A nanobody against a bacterial HigA antitoxin

A tryptophan, set in a helix among phenylalanines and leucines, is the most distinctive residue of the site considered here. The target is a bacterial HigA family addiction module antitoxin, possibly a single domain of it, and the binder is a nanobody. All structures and changes in binding below come from computation, and none from measurement.

Target sequence: MRISQYQLAKAINVPARRINEIVHGKRAVTPDTGLRLSRYFGLSERFWLNLQMQYDLEVTKDSLQERLDSEVKPLSCHHSKWI

Starting nanobody: QVQLVESGGGLVQAGGSLRLSCAVSGRTSSILAVGWFRQAPGKEREFVATIVWSGGNTLYADSVKGRFTISRDTAKNMVFLQMNSLKIEDTALYYCAVGSPRSSPLPFLEEAYDYWGQGTQVTVSS

In silico complex, binder last:
Amino acid sequence: MRISQYQLAKAINVPARRINEIVHGKRAVTPDTGLRLSRYFGLSERFWLNLQMQYDLEVTKDSLQERLDSEVKPLSCHHSKWI
Amino acid sequence: QVQLVESGGGLVQAGGSLRLSCAVSGRTSSILAVGWFRQAPGKEREFVATIVWSGGNTLYADSVKGRFTISRDTAKNMVFLQMNSLKIEDTALYYCAVGSPRSSPLPFLEEAYDYWGQGTQVTVSS
């Protein structure tokens, strides 16, 4: 059976708006929400936070990746200056 | 762009096993997760299982936990669903789906998936 956002919110005892905002990228999975989800699915306490971190990284790369090489040089590029 | 091809569906007796395959091609560096969903006649499509690509972490629907195993071969960009102890209620069209970085971080929801295959039919008979 497909679980709805409302049914999920009820099952983990959070406001339905929280789930909706997470789905639409307006809110992160916090430690509170992550622990509730892990309890519900029988997963490790870090599972949802690790997924959120991976999501945040990829979204950030979309906006930053083109500028990253020009704005930040690796320490190895500065190596001869520091030693 | 990502393309998906499912295979391995068929007719099987209750208690039997089947292995579904999903070949993922195109821009694979953007894969966040690969999931399986299924739709029985007259029912809504439901989540079955997902695997997070970079770490290999898995999540299963309660109805298939302990009977189905999702796995991946990152070298071949393939995902598999090993289905054991099949029941008549497992009869459905099984879809492979891929989530990208812009997907929701909740991979049990269809909103987490941008690309969908055509589906492969699994029919379980008594």

Numbering runs sequentially along each chain, without an antibody scheme. In the starting model, the binder's CDR3 loop lies across the tryptophan, target W48, and its hydrophobic neighbours. CDR2 sits alongside, near target F41, L43 and F47. Binder R102 forms a salt bridge with target D62, while framework residues E44 and E46 meet the target's N-terminus. Each step makes one or more replacements in the parent, meaning the best design so far, and is judged against it.

Step 1. Does G55→V damage binding to the target? Prediction: it doesn't; binding is about the same. Binder G55, in CDR2, has no steady contact with the target, and valine only grazes target Q54. The added side chain probably buries too little surface to matter. The starting design remains the parent.

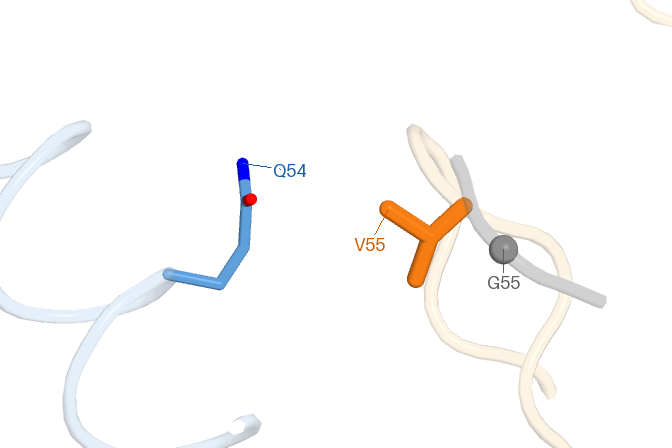
G55→V near target Q54, with the old side chain in gray, the new one in orange and target residues in blue, as in all the close-ups. In every panel, a dashed line is a polar contact in that particular model; the text counts only contacts that most of the models share.

Step 2. Does L106→F + F108→N give the target a stronger partner than the parent? Prediction: no, a weaker one. In the parent's CDR3, L106 rests against target I22 and W48, and F108 against target I3, L8, F41 and W48. The variant cannot be placed on the target with confidence, so its contacts are unknown. Phenylalanine may crowd the first spot, and asparagine may be too polar for the second, but their effects cannot be separated. Neither is kept.

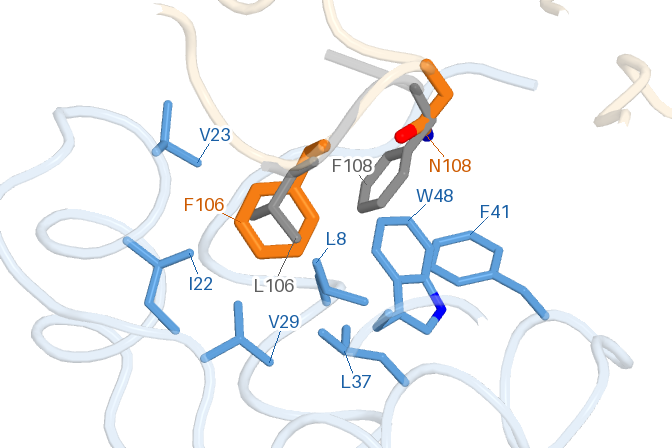
L106→F + F108→N, with target residues including L8, I22, F41 and W48.

Step 3. Does the L59→D + P105→I variant enhance binding? Prediction: no, it reduces binding. Binder L59, in CDR2, lies on target F41, L43 and W48, while P105, in CDR3, meets target I22 and Y55. No reliable model of the new complex emerges. Burying aspartate's charge among hydrophobic side chains is a plausible cost, though losing proline could also loosen the loop. The parent stands.

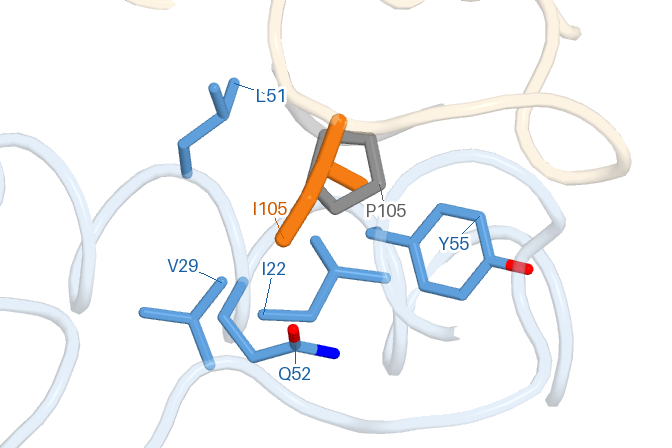
P105→I, with target I22, V29, L51, Q52 and Y55.

Step 4. Does P105→E + P107→K damage binding? Prediction: it does; binding suffers. These CDR3 prolines cover target I22 and Y55 (P105) and target W48 and L51 (P107). The variant's position on the target is uncertain. It brings charges to a largely nonpolar surface and removes backbone restraints, and either change might be responsible. Both replacements are dropped.

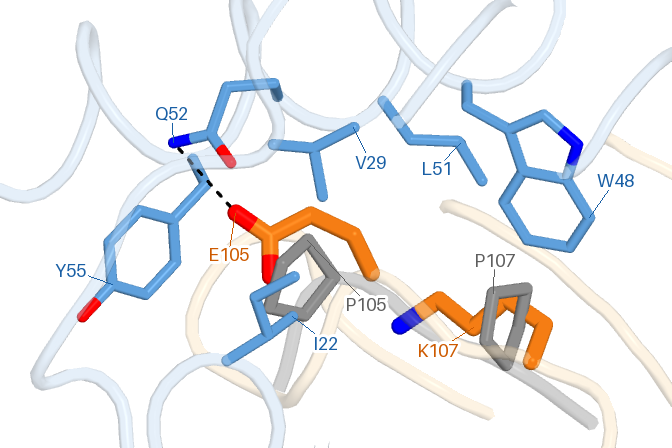
P105→E + P107→K, with target residues including I22, W48, L51 and Y55.

Step 5. Does T58→L make the nanobody a stronger partner for the target? Prediction: no, a roughly equivalent one. At this CDR2 position, threonine and leucine alike only brush target L43 and F47. Extra hydrophobicity presumably helps little when a side chain has almost nothing to lie against. T58 stays.

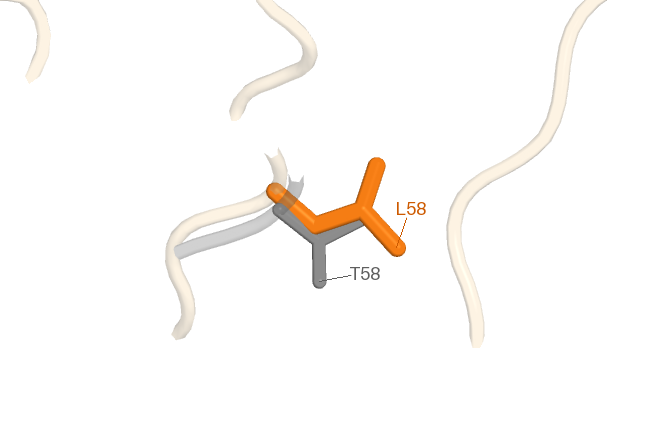
T58→L, with no target residue close enough to be drawn.

Step 6. Does the P105→K variant enhance binding? Prediction: no, binding is essentially unaltered. Lysine preserves the CDR3 proline's contacts with target I22 and Y55, and adds hydrogen bonds to target Q52 and the backbone of target R27. Its long carbon chain seems to stand in for the ring, while the new bonds may merely repay the cost of shedding water and fixing a flexible side chain. Proline is evidently not essential here, but the parent is unchanged.

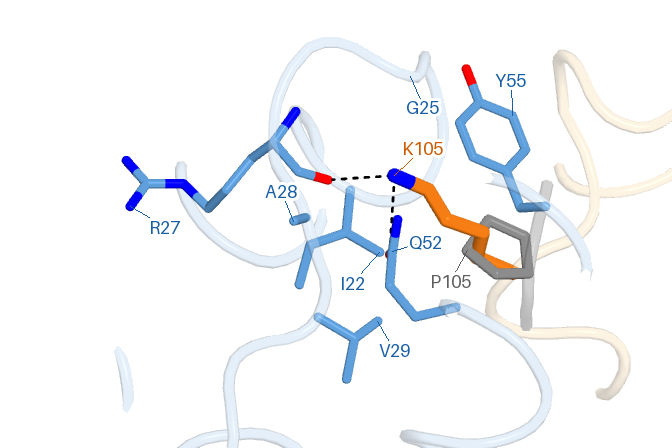
P105→K, with target residues including I22, R27, Q52 and Y55.

Step 7. Does L59→S damage binding to the target? Prediction: it does; binding weakens. The CDR2 leucine covers target F41, L43 and W48, and with serine there is no dependable model of the complex. Because this replacement comes alone, the loss belongs to position 59. A short polar side chain probably leaves that hydrophobic patch unfilled, which also makes aspartate a likely contributor in step 3. L59 is retained.

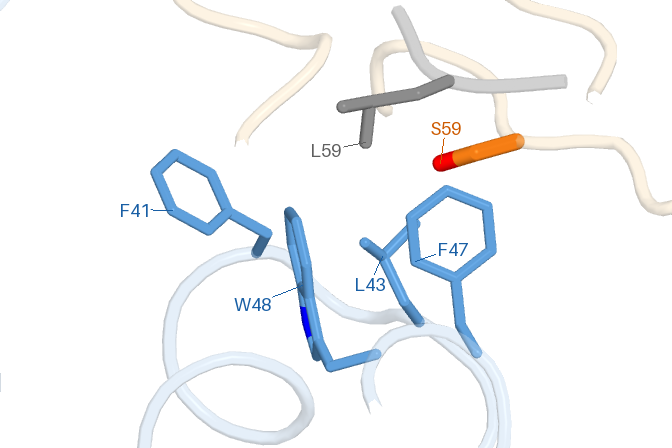
L59→S, with target F41, L43, F47 and W48.

Step 8. Does P105→I + F108→Y offer the target a stronger partner? Prediction: no, a weaker one. The parent's CDR3 has P105 on target I22 and Y55, and F108 on target I3, L8, F41 and W48. The variant's binding arrangement is unresolved. Tyrosine's hydroxyl may fit poorly in such nonpolar surroundings, or branched isoleucine may suit position 105 less well than proline or lysine. Isoleucine has not been tried alone, so the cause stays open, and the pair is discarded.

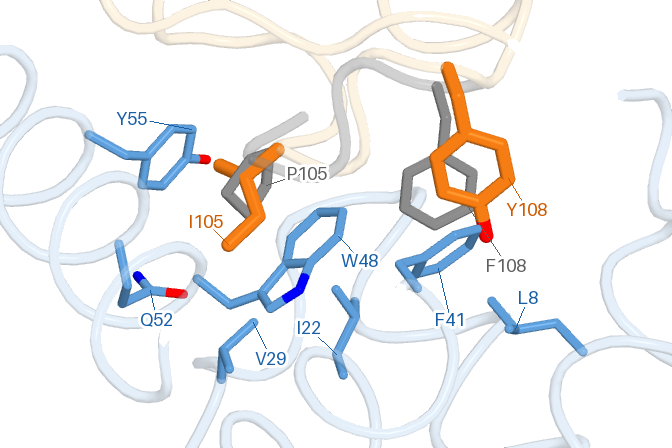
P105→I + F108→Y, with target residues including L8, I22, F41, W48 and Y55.

Step 9. Does the F108→V variant enhance binding? Prediction: yes, it enhances binding greatly. Where phenylalanine reaches target I3, L8, F41 and W48, valine keeps only F41, and binder P107 also loses touch with target W48. However, the next CDR3 residue, binder L109, now settles against target I3, S4 and L8. The likely reading is that a compact hydrophobic side chain lets the loop seat differently and brings its neighbour into play. A replacement can thus lose contacts of its own and still improve the modelled interface. This variant becomes the parent.

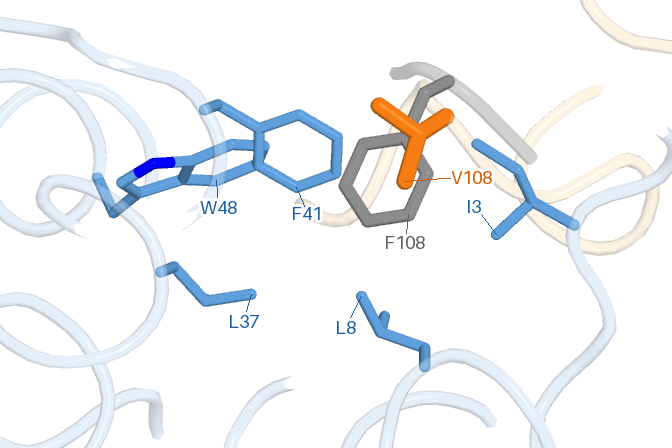
F108→V, with target I3, L8, L37, F41 and W48.

Step 10. Does L59→F + E111→Y damage binding? Prediction: it does; binding declines. In CDR2, phenylalanine keeps leucine's contacts with target F41, L43 and W48 and adds F47. In CDR3, tyrosine still meets target V23 and reaches H24, but lacks the hydrogen bond that E111 makes to target Q5 in this parent. Further away, binder L32 leaves target L51, and binder E46 loses its packing and backbone hydrogen bond with target M1. The larger rings may shift the whole nanobody, although neither can be blamed individually. The parent keeps L59 and E111.

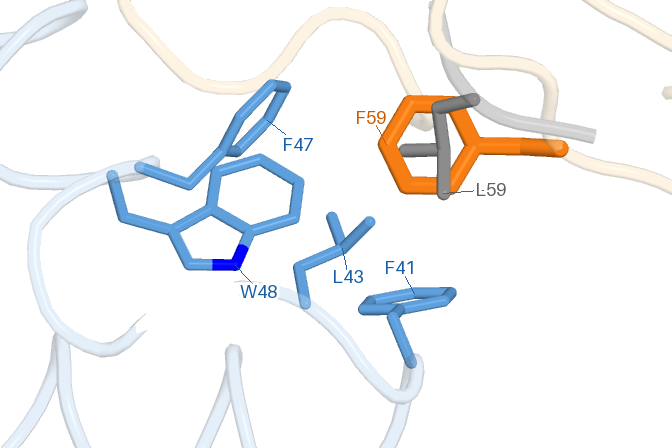
L59→F, with target F41, L43, F47 and W48.

Step 11. Does L59→E give the target a stronger partner than the parent? Prediction: no, a much weaker one. Leucine's CDR2 contacts with target F41, L43 and W48 give way to a complex that cannot be modelled with confidence. Glutamate is long enough to reach the patch, but would probably have to bury a charge with nothing to balance it. Together with serine's result, this suggests that position 59 needs a nonpolar side chain. Leucine stays.

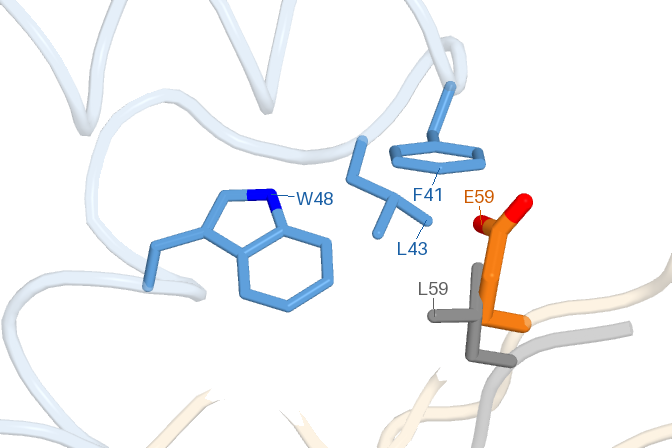
L59→E, with target F41, L43 and W48.

Step 12. Does the P107→I variant enhance binding? Prediction: yes, it enhances binding. In the parent, this CDR3 proline lies against target L51 alone. Isoleucine holds on to L51 and extends to target F47 and W48, while binder L106 gains contact with target I19. A branched hydrocarbon appears to fill the space beside the aromatic rings better than proline does. I107 joins V108 in the new parent.

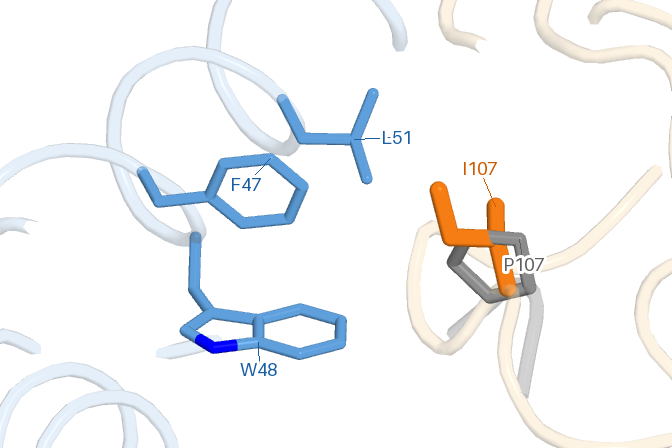
P107→I, with target F47, W48 and L51.

Step 13. Does V108→L + E111→Q damage binding to the target? Prediction: it does; binding suffers. In CDR3, V108 now touches target I3 and F41, and leucine adds L8 and W48, recreating the contacts of the original phenylalanine. Binder L109 meanwhile loses target I3 and L8, and binder L106 loses target I19. Glutamine at 111 stays on target V23 but gives up the hydrogen bond and packing with target Q5. Binder E46 does gain contact with target R2. The pattern fits the idea that bulk at 108 displaces L109, but the lost hydrogen bond could matter as well. Neither replacement is carried forward.

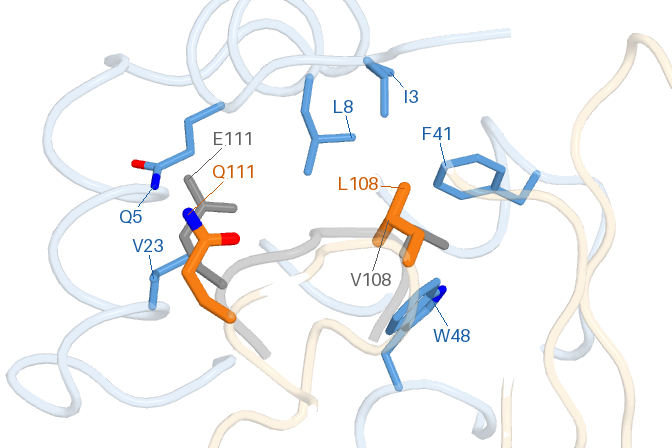
V108→L + E111→Q, with target I3, Q5, L8, V23, F41 and W48.

Step 14. Does L32→R + A112→S make a stronger partner for the target? Prediction: yes, a stronger one. Arginine at 32, in CDR1, lies against target L51 and Q54 just as leucine does, presumably using the nonpolar part of its side chain. Position 112, in CDR3, has no lasting target contact as either alanine or serine. The one new contact is between binder E46 and target R2, a gain also seen in step 13. The contacts therefore do not explain the predicted improvement, and neither replacement can take sole credit. Both enter the parent.

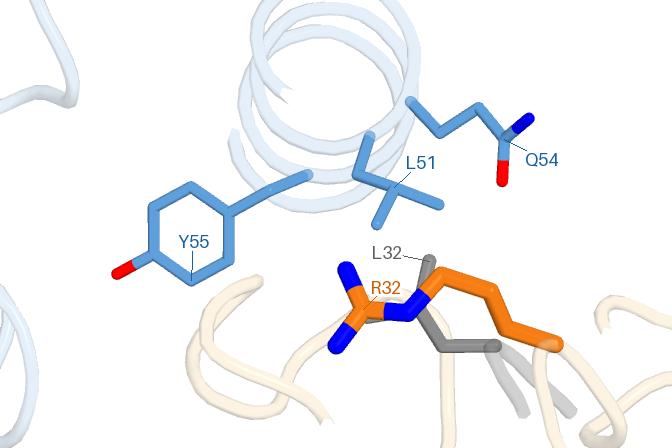
L32→R, with target L51, Q54 and Y55.

Step 15. Does the S54→R variant enhance binding? Prediction: no, binding is much the same. The CDR2 serine, hydrogen-bonded to target Q54 in the starting model, only skims it in this parent. Arginine finds no steady partner, and binder R32 loses its contact with target Q54. This edge of the interface seems to contribute little. S54 is kept.

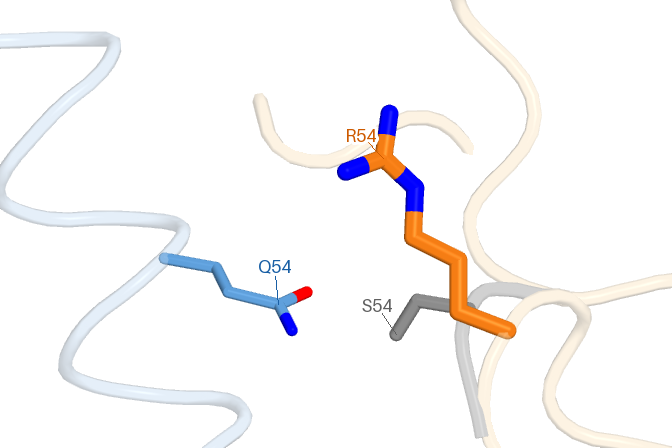
S54→R near target Q54.

Step 16. Does S54→T + T58→Y damage binding? Prediction: it doesn't; binding is about level. Threonine at 54 gives up serine's faint contact with target Q54, and tyrosine at 58 only brushes target L43, as threonine does. Both CDR2 positions appear peripheral, in agreement with steps 5 and 15. The parent is unchanged.

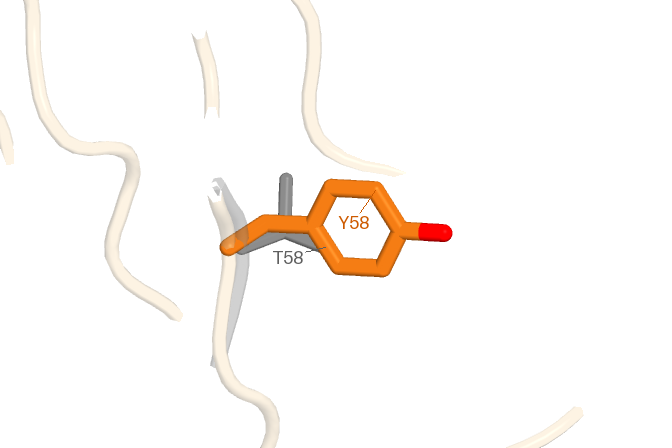
T58→Y, with no target residue near enough to be drawn.

The best design overall is the one from step 14, carrying L32→R + P107→I + F108→V + A112→S. Its modelled interface is confident, and it is predicted to bind far better than the starting nanobody.

Final nanobody: QVQLVESGGGLVQAGGSLRLSCAVSGRTSSIRAVGWFRQAPGKEREFVATIVWSGGNTLYADSVKGRFTISRDTAKNMVFLQMNSLKIEDTALYYCAVGSPRSSPLIVLEESYDYWGQGTQVTVSS

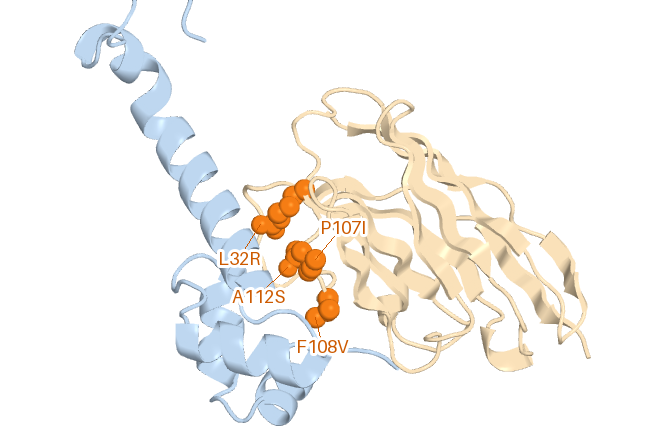
The whole final complex, with the target in pale blue, the binder in pale orange and the side chains that differ from the start as orange spheres.

For this target, the predictions favor well-fitted aliphatic side chains across the hydrophobic surface around W48. Binder L59 covers target F41, L43 and W48, and binder I107 covers target F47, W48 and L51, with binder L106 against target I19 and I22. Position 108 does best with compact valine, which appears to leave binder L109 room to lie on target I3, S4 and L8. Position 105 accepts proline or lysine.

Around that core, the favored model keeps polar partners: binder E111 with target Q5, binder R102 with target E58 and D62, and binder E44 and E46 with the target's N-terminal M1 and R2. Their separate contributions are untested, and R32 and S112 are supported only as a pair. The predictions argue against small polar or acidic side chains at binder position 59 and against phenylalanine at 108, and more tentatively against other bulky or polar residues at 108 or the loss of E111. They show no benefit from the larger side chains tried at binder positions 54, 55 and 58, which hardly reach the target.